# Engineering an antibody Fv against a DUF1828 protein

The target is a DUF1828 domain-containing protein from Streptomyces.

Target sequence: MPQQAGPASEGRASDADWEAPYYRVRAAGFQVLFLVEPDEAIEEVCNVDAEVHLADGSRWSSTIFTLAEVDRLMRSWEASGEAVSGQCFFCADGLIVRNPGIGSMVRVIAALVASGELDGVFRRIADPE

Starting Fv, numbered sequentially along each chain: VH: EVQLVQSGAEVKKPGESLRISCKGSGYTFTDYFISWVRQMPGKGLEWMGRIYPSNSDTNYSPSFQGHVTLSADKSISTAYLQWSSLKASDTAIYYCARSPAKSLLPFDSWGQGTLVTVSS VL: DIQMTQSPSSLSASVGDRVTITCRASQSEYILVNWYQQKPGKAPKLLIYAADILQSGVPSRFSGRLSGTDFTLTISSLQPEDFATYYCQQVFYDPLTFGQGTKVEIK

Structure prediction before any mutation:
Amino acid sequence: MPQQAGPASEGRASDADWEAPYYRVRAAGFQVLFLVEPDEAIEEVCNVDAEVHLADGSRWSSTIFTLAEVDRLMRSWEASGEAVSGQCFFCADGLIVRNPGIGSMVRVIAALVASGELDGVFRRIADPE
Amino acid sequence: EVQLVQSGAEVKKPGESLRISCKGSGYTFTDYFISWVRQMPGKGLEWMGRIYPSNSDTNYSPSFQGHVTLSADKSISTAYLQWSSLKASDTAIYYCARSPAKSLLPFDSWGQGTLVTVSS
Amino acid sequence: DIQMTQSPSSLSASVGDRVTITCRASQSEYILVNWYQQKPGKAPKLLIYAADILQSGVPSRFSGRLSGTDFTLTISSLQPEDFATYYCQQVFYDPLTFGQGTKVEIK
């Protein structure tokens, strides 16, 4: 399926583009790659795998959830029996954010990069040899 | 203590070359970008570009691309800003500033500035 | 390129006044802003980064806020040492760009 989402370029600068399977945002000194379904509205993303690539060549990963998405998942698991029947939520390298959308997630990531907290939140991806 | 110490003031004529320096101390030089910022007399701040001394990767502002060259010698913790042919409009104070490669955004330490005067 | 427009370009204020400086980005997407103070003959000094994070050693009377494309720097009670020129800087997209500056003078 050609992932020609309609013009889902709402508000984005020229530094964001699709390089399947990733939605890539290029910032000054780093970039963020989101594993987003091709027809998913980027302003509504609430559950996404992300990688941050820093200027020193290091790569970092996290799964990002909104608080609302965590609640939805736990309620779904009450019904299915997963995750101790929804009694808990845990995800290695998970980041919970308040607002949906790639834009708000990038802002949070940029702040974590700026504060030096990225390595306490994202997991380092092993460097290629 | 973190310090960025720049080379002294320069008086030059149009067409001359110049290289000014910014020496970092008190931190791991290769963990930081070095940016250069121009301030023309009585004017605001302009970002000229940056270098990552660890691998010599450079990014230039379009306004300065082709007019200046950024370089670094990490063995002596020093970054350089260089003109091959100065213009009178290059008269300004030039600052170096660092930003962390891993945390990237804040210019958290600045050099004292280098006054460059270009006049006939 | 993202243009940063500061307002006002200058203001006069008295010690103890609350001062607010606004910086507006020409584009709303993914904007992140630093704030600097510069005194005559001196290098700029970082006050706030990432829109609202106070740099270590900076007095708590300084604060930053983001609303849409508007970024504000507030000094809650102006002190004698705060008379200076203030610059915003967008730091998310290359080329990095500064606002034109806001000069805060003694009334």

Every structure here is computed, and every binding outcome is inferred from those models rather than measured.

## The heavy-chain CDR-H3 loop and other contact loops

The first mutant carries heavy-chain L104->A, and predicted binding is essentially unchanged. The leucine rests against target F30, whereas the alanine meets the adjacent G29, so a large side chain appears dispensable here. The starting design remains the parent.

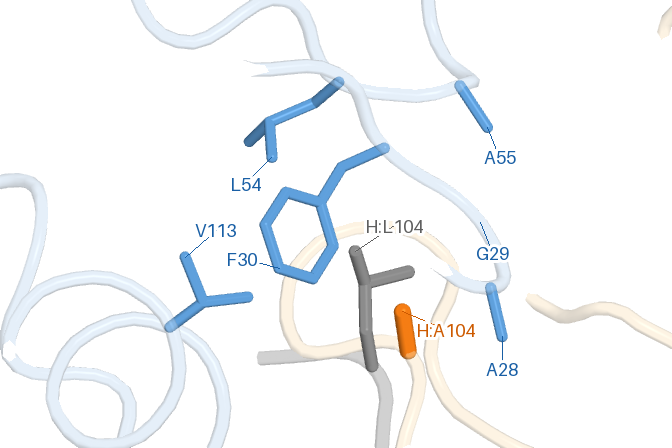
Heavy-chain L104->A near target G29 and F30, with the old side chain in gray, the new one in orange and target residues in blue. Each close-up shows one of several predicted models, with close polar atoms joined by dashes; the description keeps to bonds found in a majority of the models.

With heavy-chain S103->D, predicted affinity decreases sharply. The serine lies against target helix residues V113 and A114, but the mutant cannot be placed reliably on the target. A charged carboxylate is plausibly costly beside these nonpolar residues, and the serine is kept.

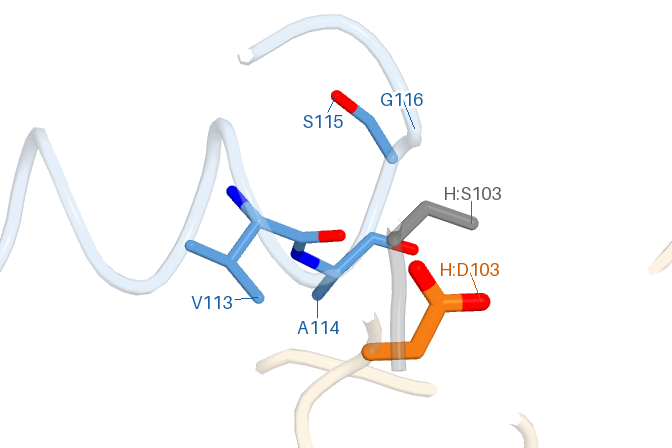
Heavy-chain S103->D beside target V113, A114 and S115.

Heavy-chain F33->Y/S103->Y greatly reduces predicted binding. In the parent, F33 contacts target G29 and A55, and S103 contacts target V113 and A114. Both mutations add bulk, which may crowd the interface, but the mutant gives no dependable complex and neither can be singled out. Both are discarded.

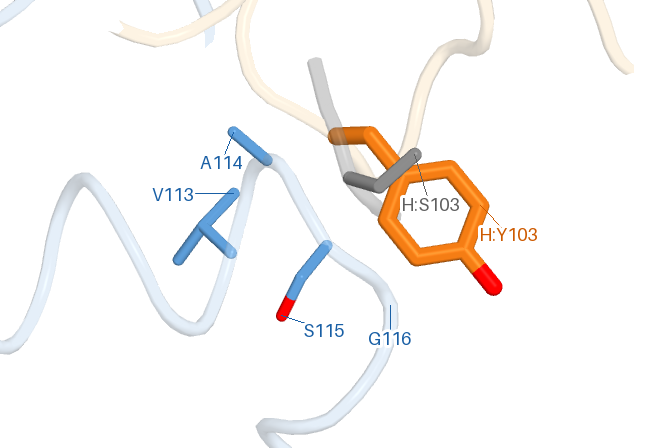
Heavy-chain S103->Y beside target V113, A114 and S115.

The next mutant is heavy-chain L104->A/light-chain I31->G, and predicted affinity increases greatly. Heavy-chain residue 104 trades target F30 for A114. Light-chain residue 31 gives up its backbone hydrogen bond to target R107, and the backbone of light-chain E29 forms one instead. Elsewhere in the light chain, I53 gains contact with target S115, while Y49 and L66 no longer pack against target A114 and R107, respectively.

Since L104->A alone is neutral, the gain seems to require I31->G, either by itself or together with the alanine. Glycine's flexibility may let CDR-L1 settle differently against the target helix. This double mutant becomes the parent.

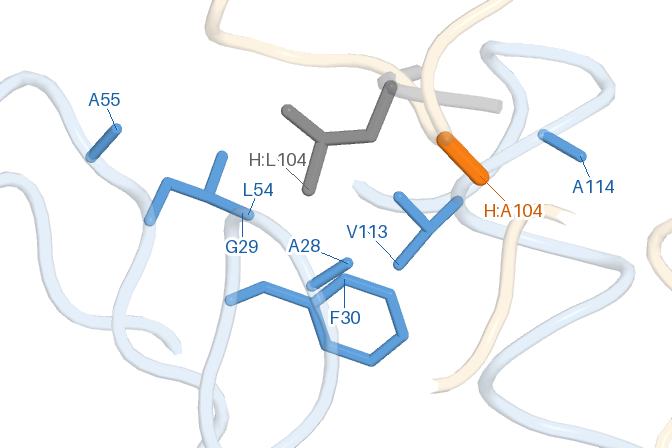
Heavy-chain L104->A among target F30, V113 and A114.

## The target surface around A114 and A28

Predicted binding is reduced by light-chain Y49->W. This framework tyrosine only grazes target A114, whereas tryptophan lies against both A114 and S115. Light-chain I53 loses its own contact with target S115, so the larger ring may gain its place at a neighbor's expense. The tyrosine stays.

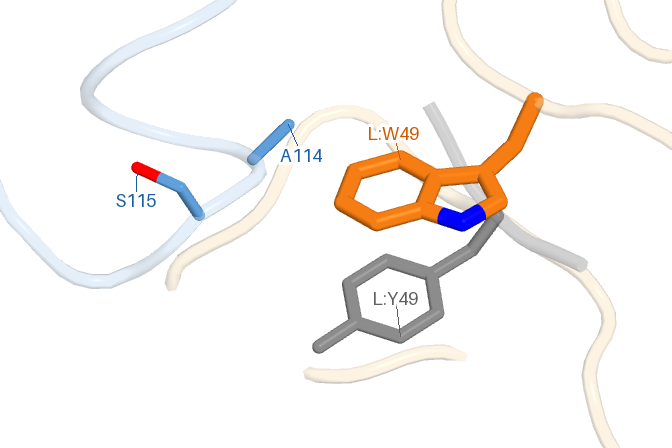
Light-chain Y49->W next to target A114 and S115.

Light-chain D94->R causes a large decrease in predicted affinity. The aspartate sits against target A28, and the arginine mutant has no trustworthy binding mode. Greater length or reversed charge could be responsible, but the contacts cannot say which. The parent is retained.

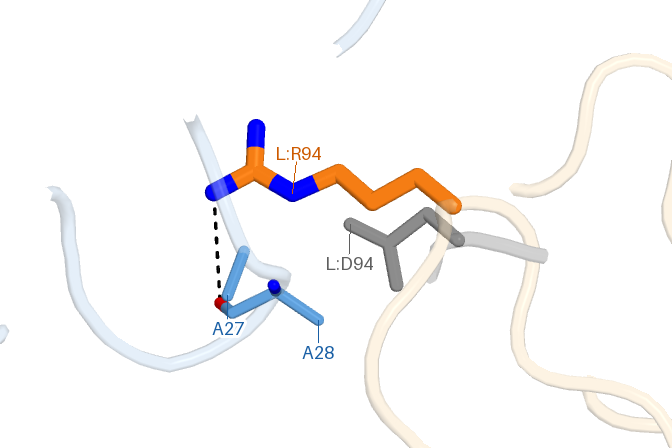
Light-chain D94->R near target A27 and A28.

Heavy-chain S103->T leaves predicted binding about the same. In this background, serine and threonine both just brush target V113 and A114, suggesting room for an extra methyl group. The hydrogen bond from light-chain E29 to target R107 disappears at no evident cost. The mutation is not carried forward.

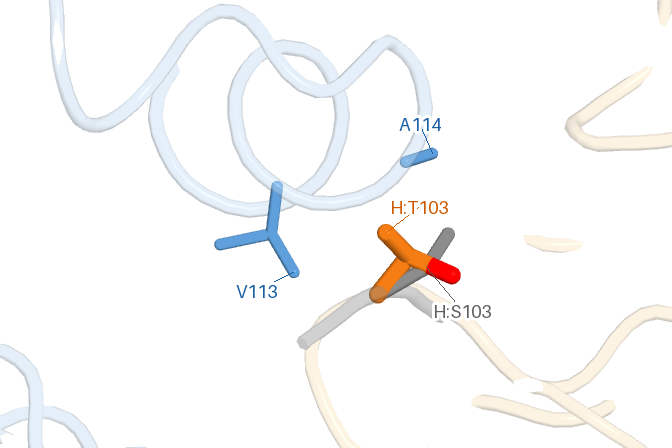
Heavy-chain S103->T beside target V113 and A114.

## The heavy chain at target D56 and A114

With heavy-chain K102->R, predicted binding is improved. Both side chains lie along target L54 and D56 and form a salt bridge with D56. Arginine also approaches target R124, a potentially unfavorable meeting of like charges. The contacts alone therefore do not explain the gain, although the broad guanidinium group may engage the aspartate better. This mutant is the new parent.

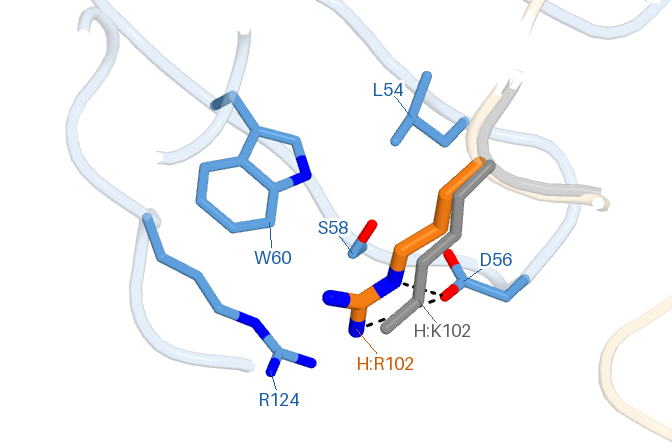
Heavy-chain K102->R among target L54, D56 and R124.

Predicted affinity decreases for heavy-chain Y52->N/A104->G. The tyrosine covers target A55 and D56, whereas asparagine scarcely reaches A55. Glycine loses the alanine's contact with target A114, and heavy-chain S103 loses a hydrogen bond it makes to that residue's backbone in the parent. Heavy-chain R102 leaves target R124 and gains a salt bridge with D119, apparently too little to offset these losses. Neither mutation is kept.

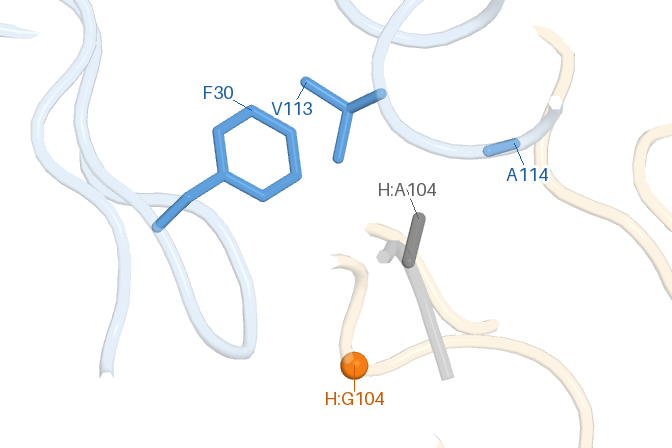
Heavy-chain A104->G near target F30, V113 and A114.

## The light-chain loops alongside CDR-H3

In heavy-chain S103->T/light-chain Y93->F, predicted binding is reduced. Threonine contacts target V113 in place of the serine's hydrogen bond to A114. Phenylalanine keeps the tyrosine's contact with target D15 but exchanges R12 for R26, and light-chain L32 loses target F30. The earlier neutral result for threonine comes from a parent without that hydrogen bond, so either mutation could be responsible here. The parent stands.

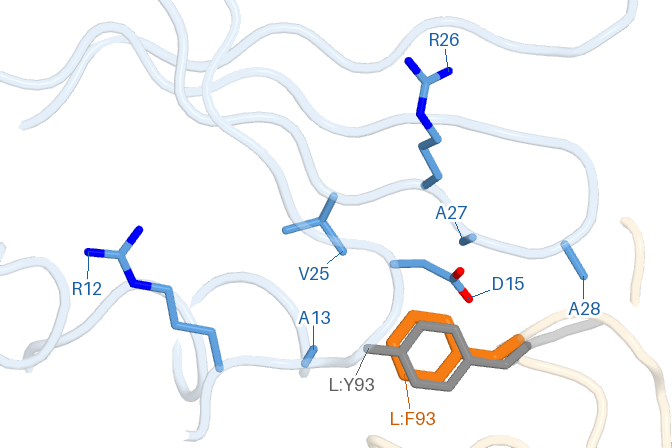
Light-chain Y93->F among target R12, D15 and R26.

Light-chain F92->A lowers predicted affinity steeply and is discarded. The phenyl ring fills a hydrophobic patch formed by target V25, A27, F30, V106 and A110, spanning strand and helix. Alanine retains only the backbone hydrogen bond with target A28. The Fv shifts, and the heavy-chain contacts rearrange: N55 gains a hydrogen bond to target A55, for example, while S103 loses its bond to target A114. The ring thus appears to anchor the whole binding orientation.

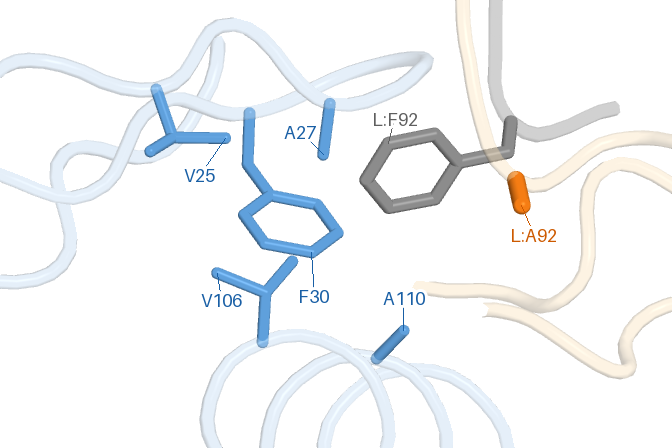
Light-chain F92->A facing target V25, A27, F30, V106 and A110.

For light-chain I53->K, predicted binding is effectively unchanged. Isoleucine rests on target S115, while lysine makes only glancing contact. That interaction seems to contribute little, and the parent keeps its isoleucine.

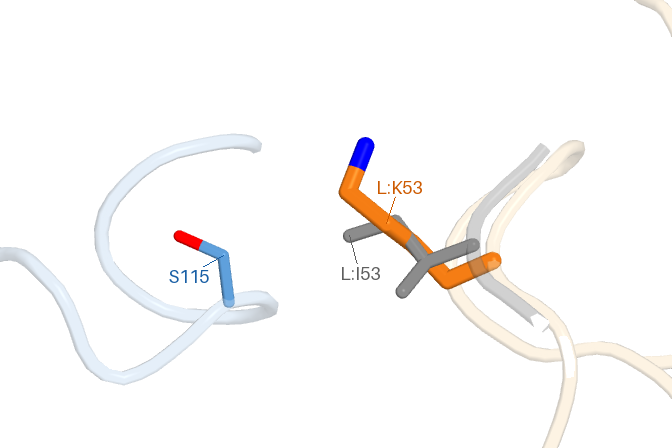
Light-chain I53->K next to target S115.

Predicted binding is greatly reduced in heavy-chain R102->Q/light-chain Y93->H. Glutamine still touches target L54 but, being neutral, cannot form the salt bridge with D56. Histidine keeps target D15, loses R12 and hydrogen bonds to the A13 backbone. Light-chain F92 also loses target F30 and A110, and light-chain D94 loses target A28. With both chains disturbed, the cost cannot be assigned to one mutation, and both are dropped.

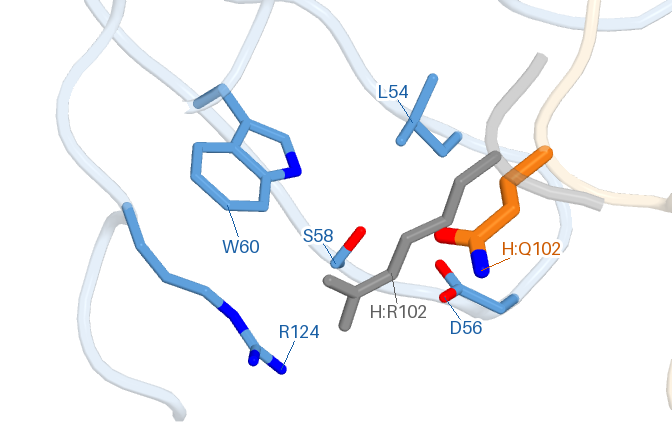
Heavy-chain R102->Q among target L54, D56 and R124.

## CDR-H3 and CDR-L3

Heavy-chain S103->V/light-chain L96->I brings a large decrease in predicted affinity. Valine touches target A114 but has no hydroxyl to bond with its backbone, and isoleucine loses the leucine's marginal contact with target A28. The Fv moves, separating light-chain I53 from target S115. The missing hydrogen bond is a plausible cause, though this pair does not isolate it. The parent is retained.

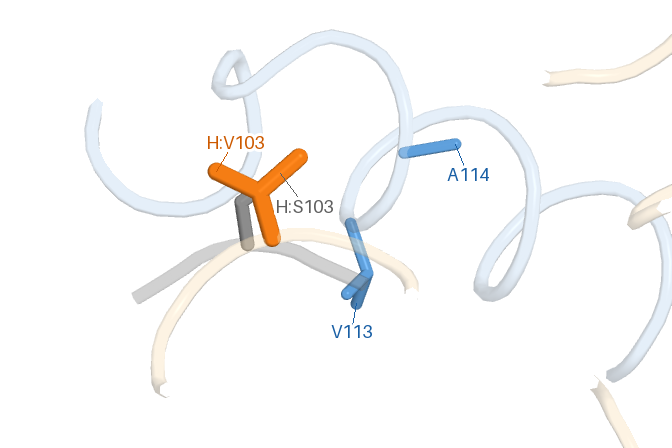
Heavy-chain S103->V beside target V113 and A114.

With heavy-chain R102->H, predicted binding is strongly reduced. Histidine loses the arginine's contacts with target L54 and D56, including the salt bridge, and only skims V113. Light-chain L32 and I53 also lose target F30 and S115, respectively. Histidine is shorter and mostly uncharged, suggesting that this position needs the reach and positive charge shared by lysine and arginine. The arginine stays.

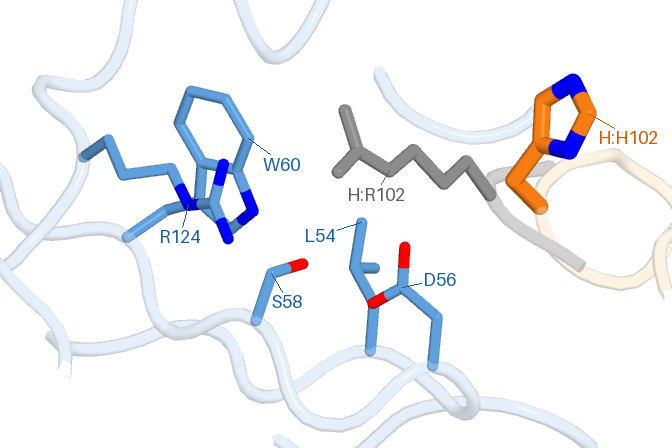
Heavy-chain R102->H among target L54, D56 and R124.

Heavy-chain P106->I increases predicted affinity. Proline makes no persistent contact with the target, whereas isoleucine reaches A114, although heavy-chain Y52 loses target A55. The added nonpolar contact may account for the gain, as may releasing the loop from proline's backbone constraint. This mutant becomes the parent.

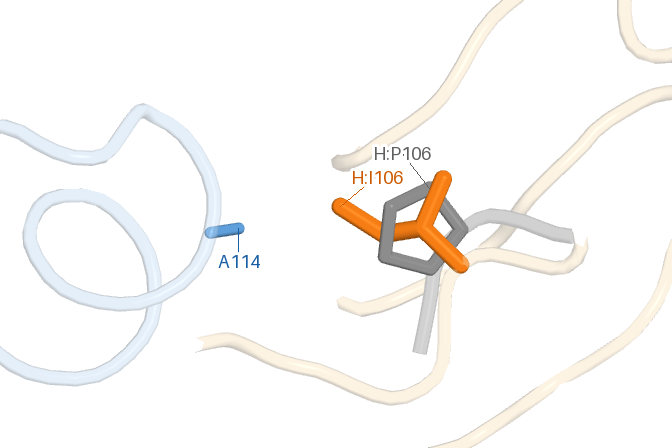
Heavy-chain P106->I next to target A114.

Light-chain Y93->K reduces predicted binding and is not kept. Lysine replaces the tyrosine's contact with target D15 by a hydrogen bond to S14. Heavy-chain A101 gains a backbone hydrogen bond with target A55, and light-chain Y49 regains target A114. However, light-chain F92 loses target V106 and A110, and light-chain D94 loses target A28, so the tyrosine may help hold its neighbors in place.

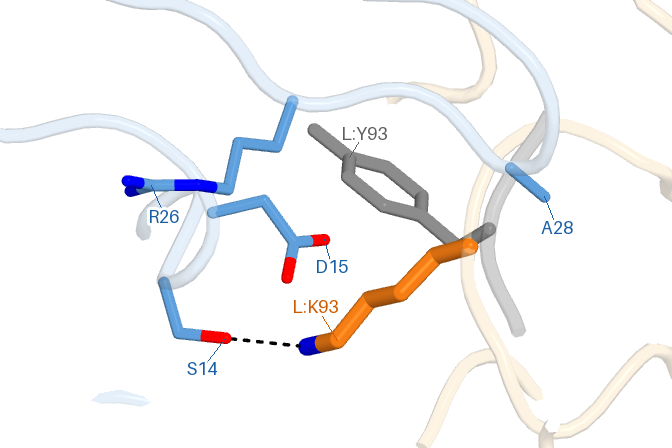
Light-chain Y93->K near target S14, D15 and R26.

## The whole interface

The best design carries heavy-chain K102->R/L104->A/P106->I and light-chain I31->G. Its predicted binding is greatly improved over the start, and its interface is modelled with confidence.

Final Fv: VH: EVQLVQSGAEVKKPGESLRISCKGSGYTFTDYFISWVRQMPGKGLEWMGRIYPSNSDTNYSPSFQGHVTLSADKSISTAYLQWSSLKASDTAIYYCARSPARSALIFDSWGQGTLVTVSS VL: DIQMTQSPSSLSASVGDRVTITCRASQSEYGLVNWYQQKPGKAPKLLIYAADILQSGVPSRFSGRLSGTDFTLTISSLQPEDFATYYCQQVFYDPLTFGQGTKVEIK

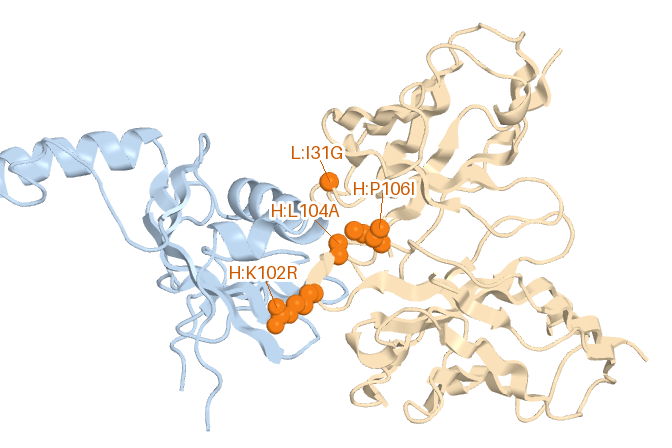
The final complex, with the target in pale blue, the Fv in pale orange and side chains that differ from the start as orange spheres.

The predictions favor two main anchors. One is an aromatic ring at light-chain 92, seated on target V25, A27, F30, V106 and A110. The other is a long, positive side chain at heavy-chain 102, preferably arginine, paired with target D56.

Around target V113 and A114, the models favor serine at heavy-chain 103 for hydrogen bonding to the backbone, with nonpolar alanine and isoleucine at 104 and 106. In the light chain they favor glycine at 31, tested only alongside heavy-chain A104, and the original Y93 and D94.

The changes to avoid are removing either anchor, placing aspartate at heavy-chain 103, putting a positive side chain at light-chain 93 or 94, and enlarging light-chain Y49 to tryptophan. A new contact does not ensure better predicted binding, particularly when neighboring residues lose theirs.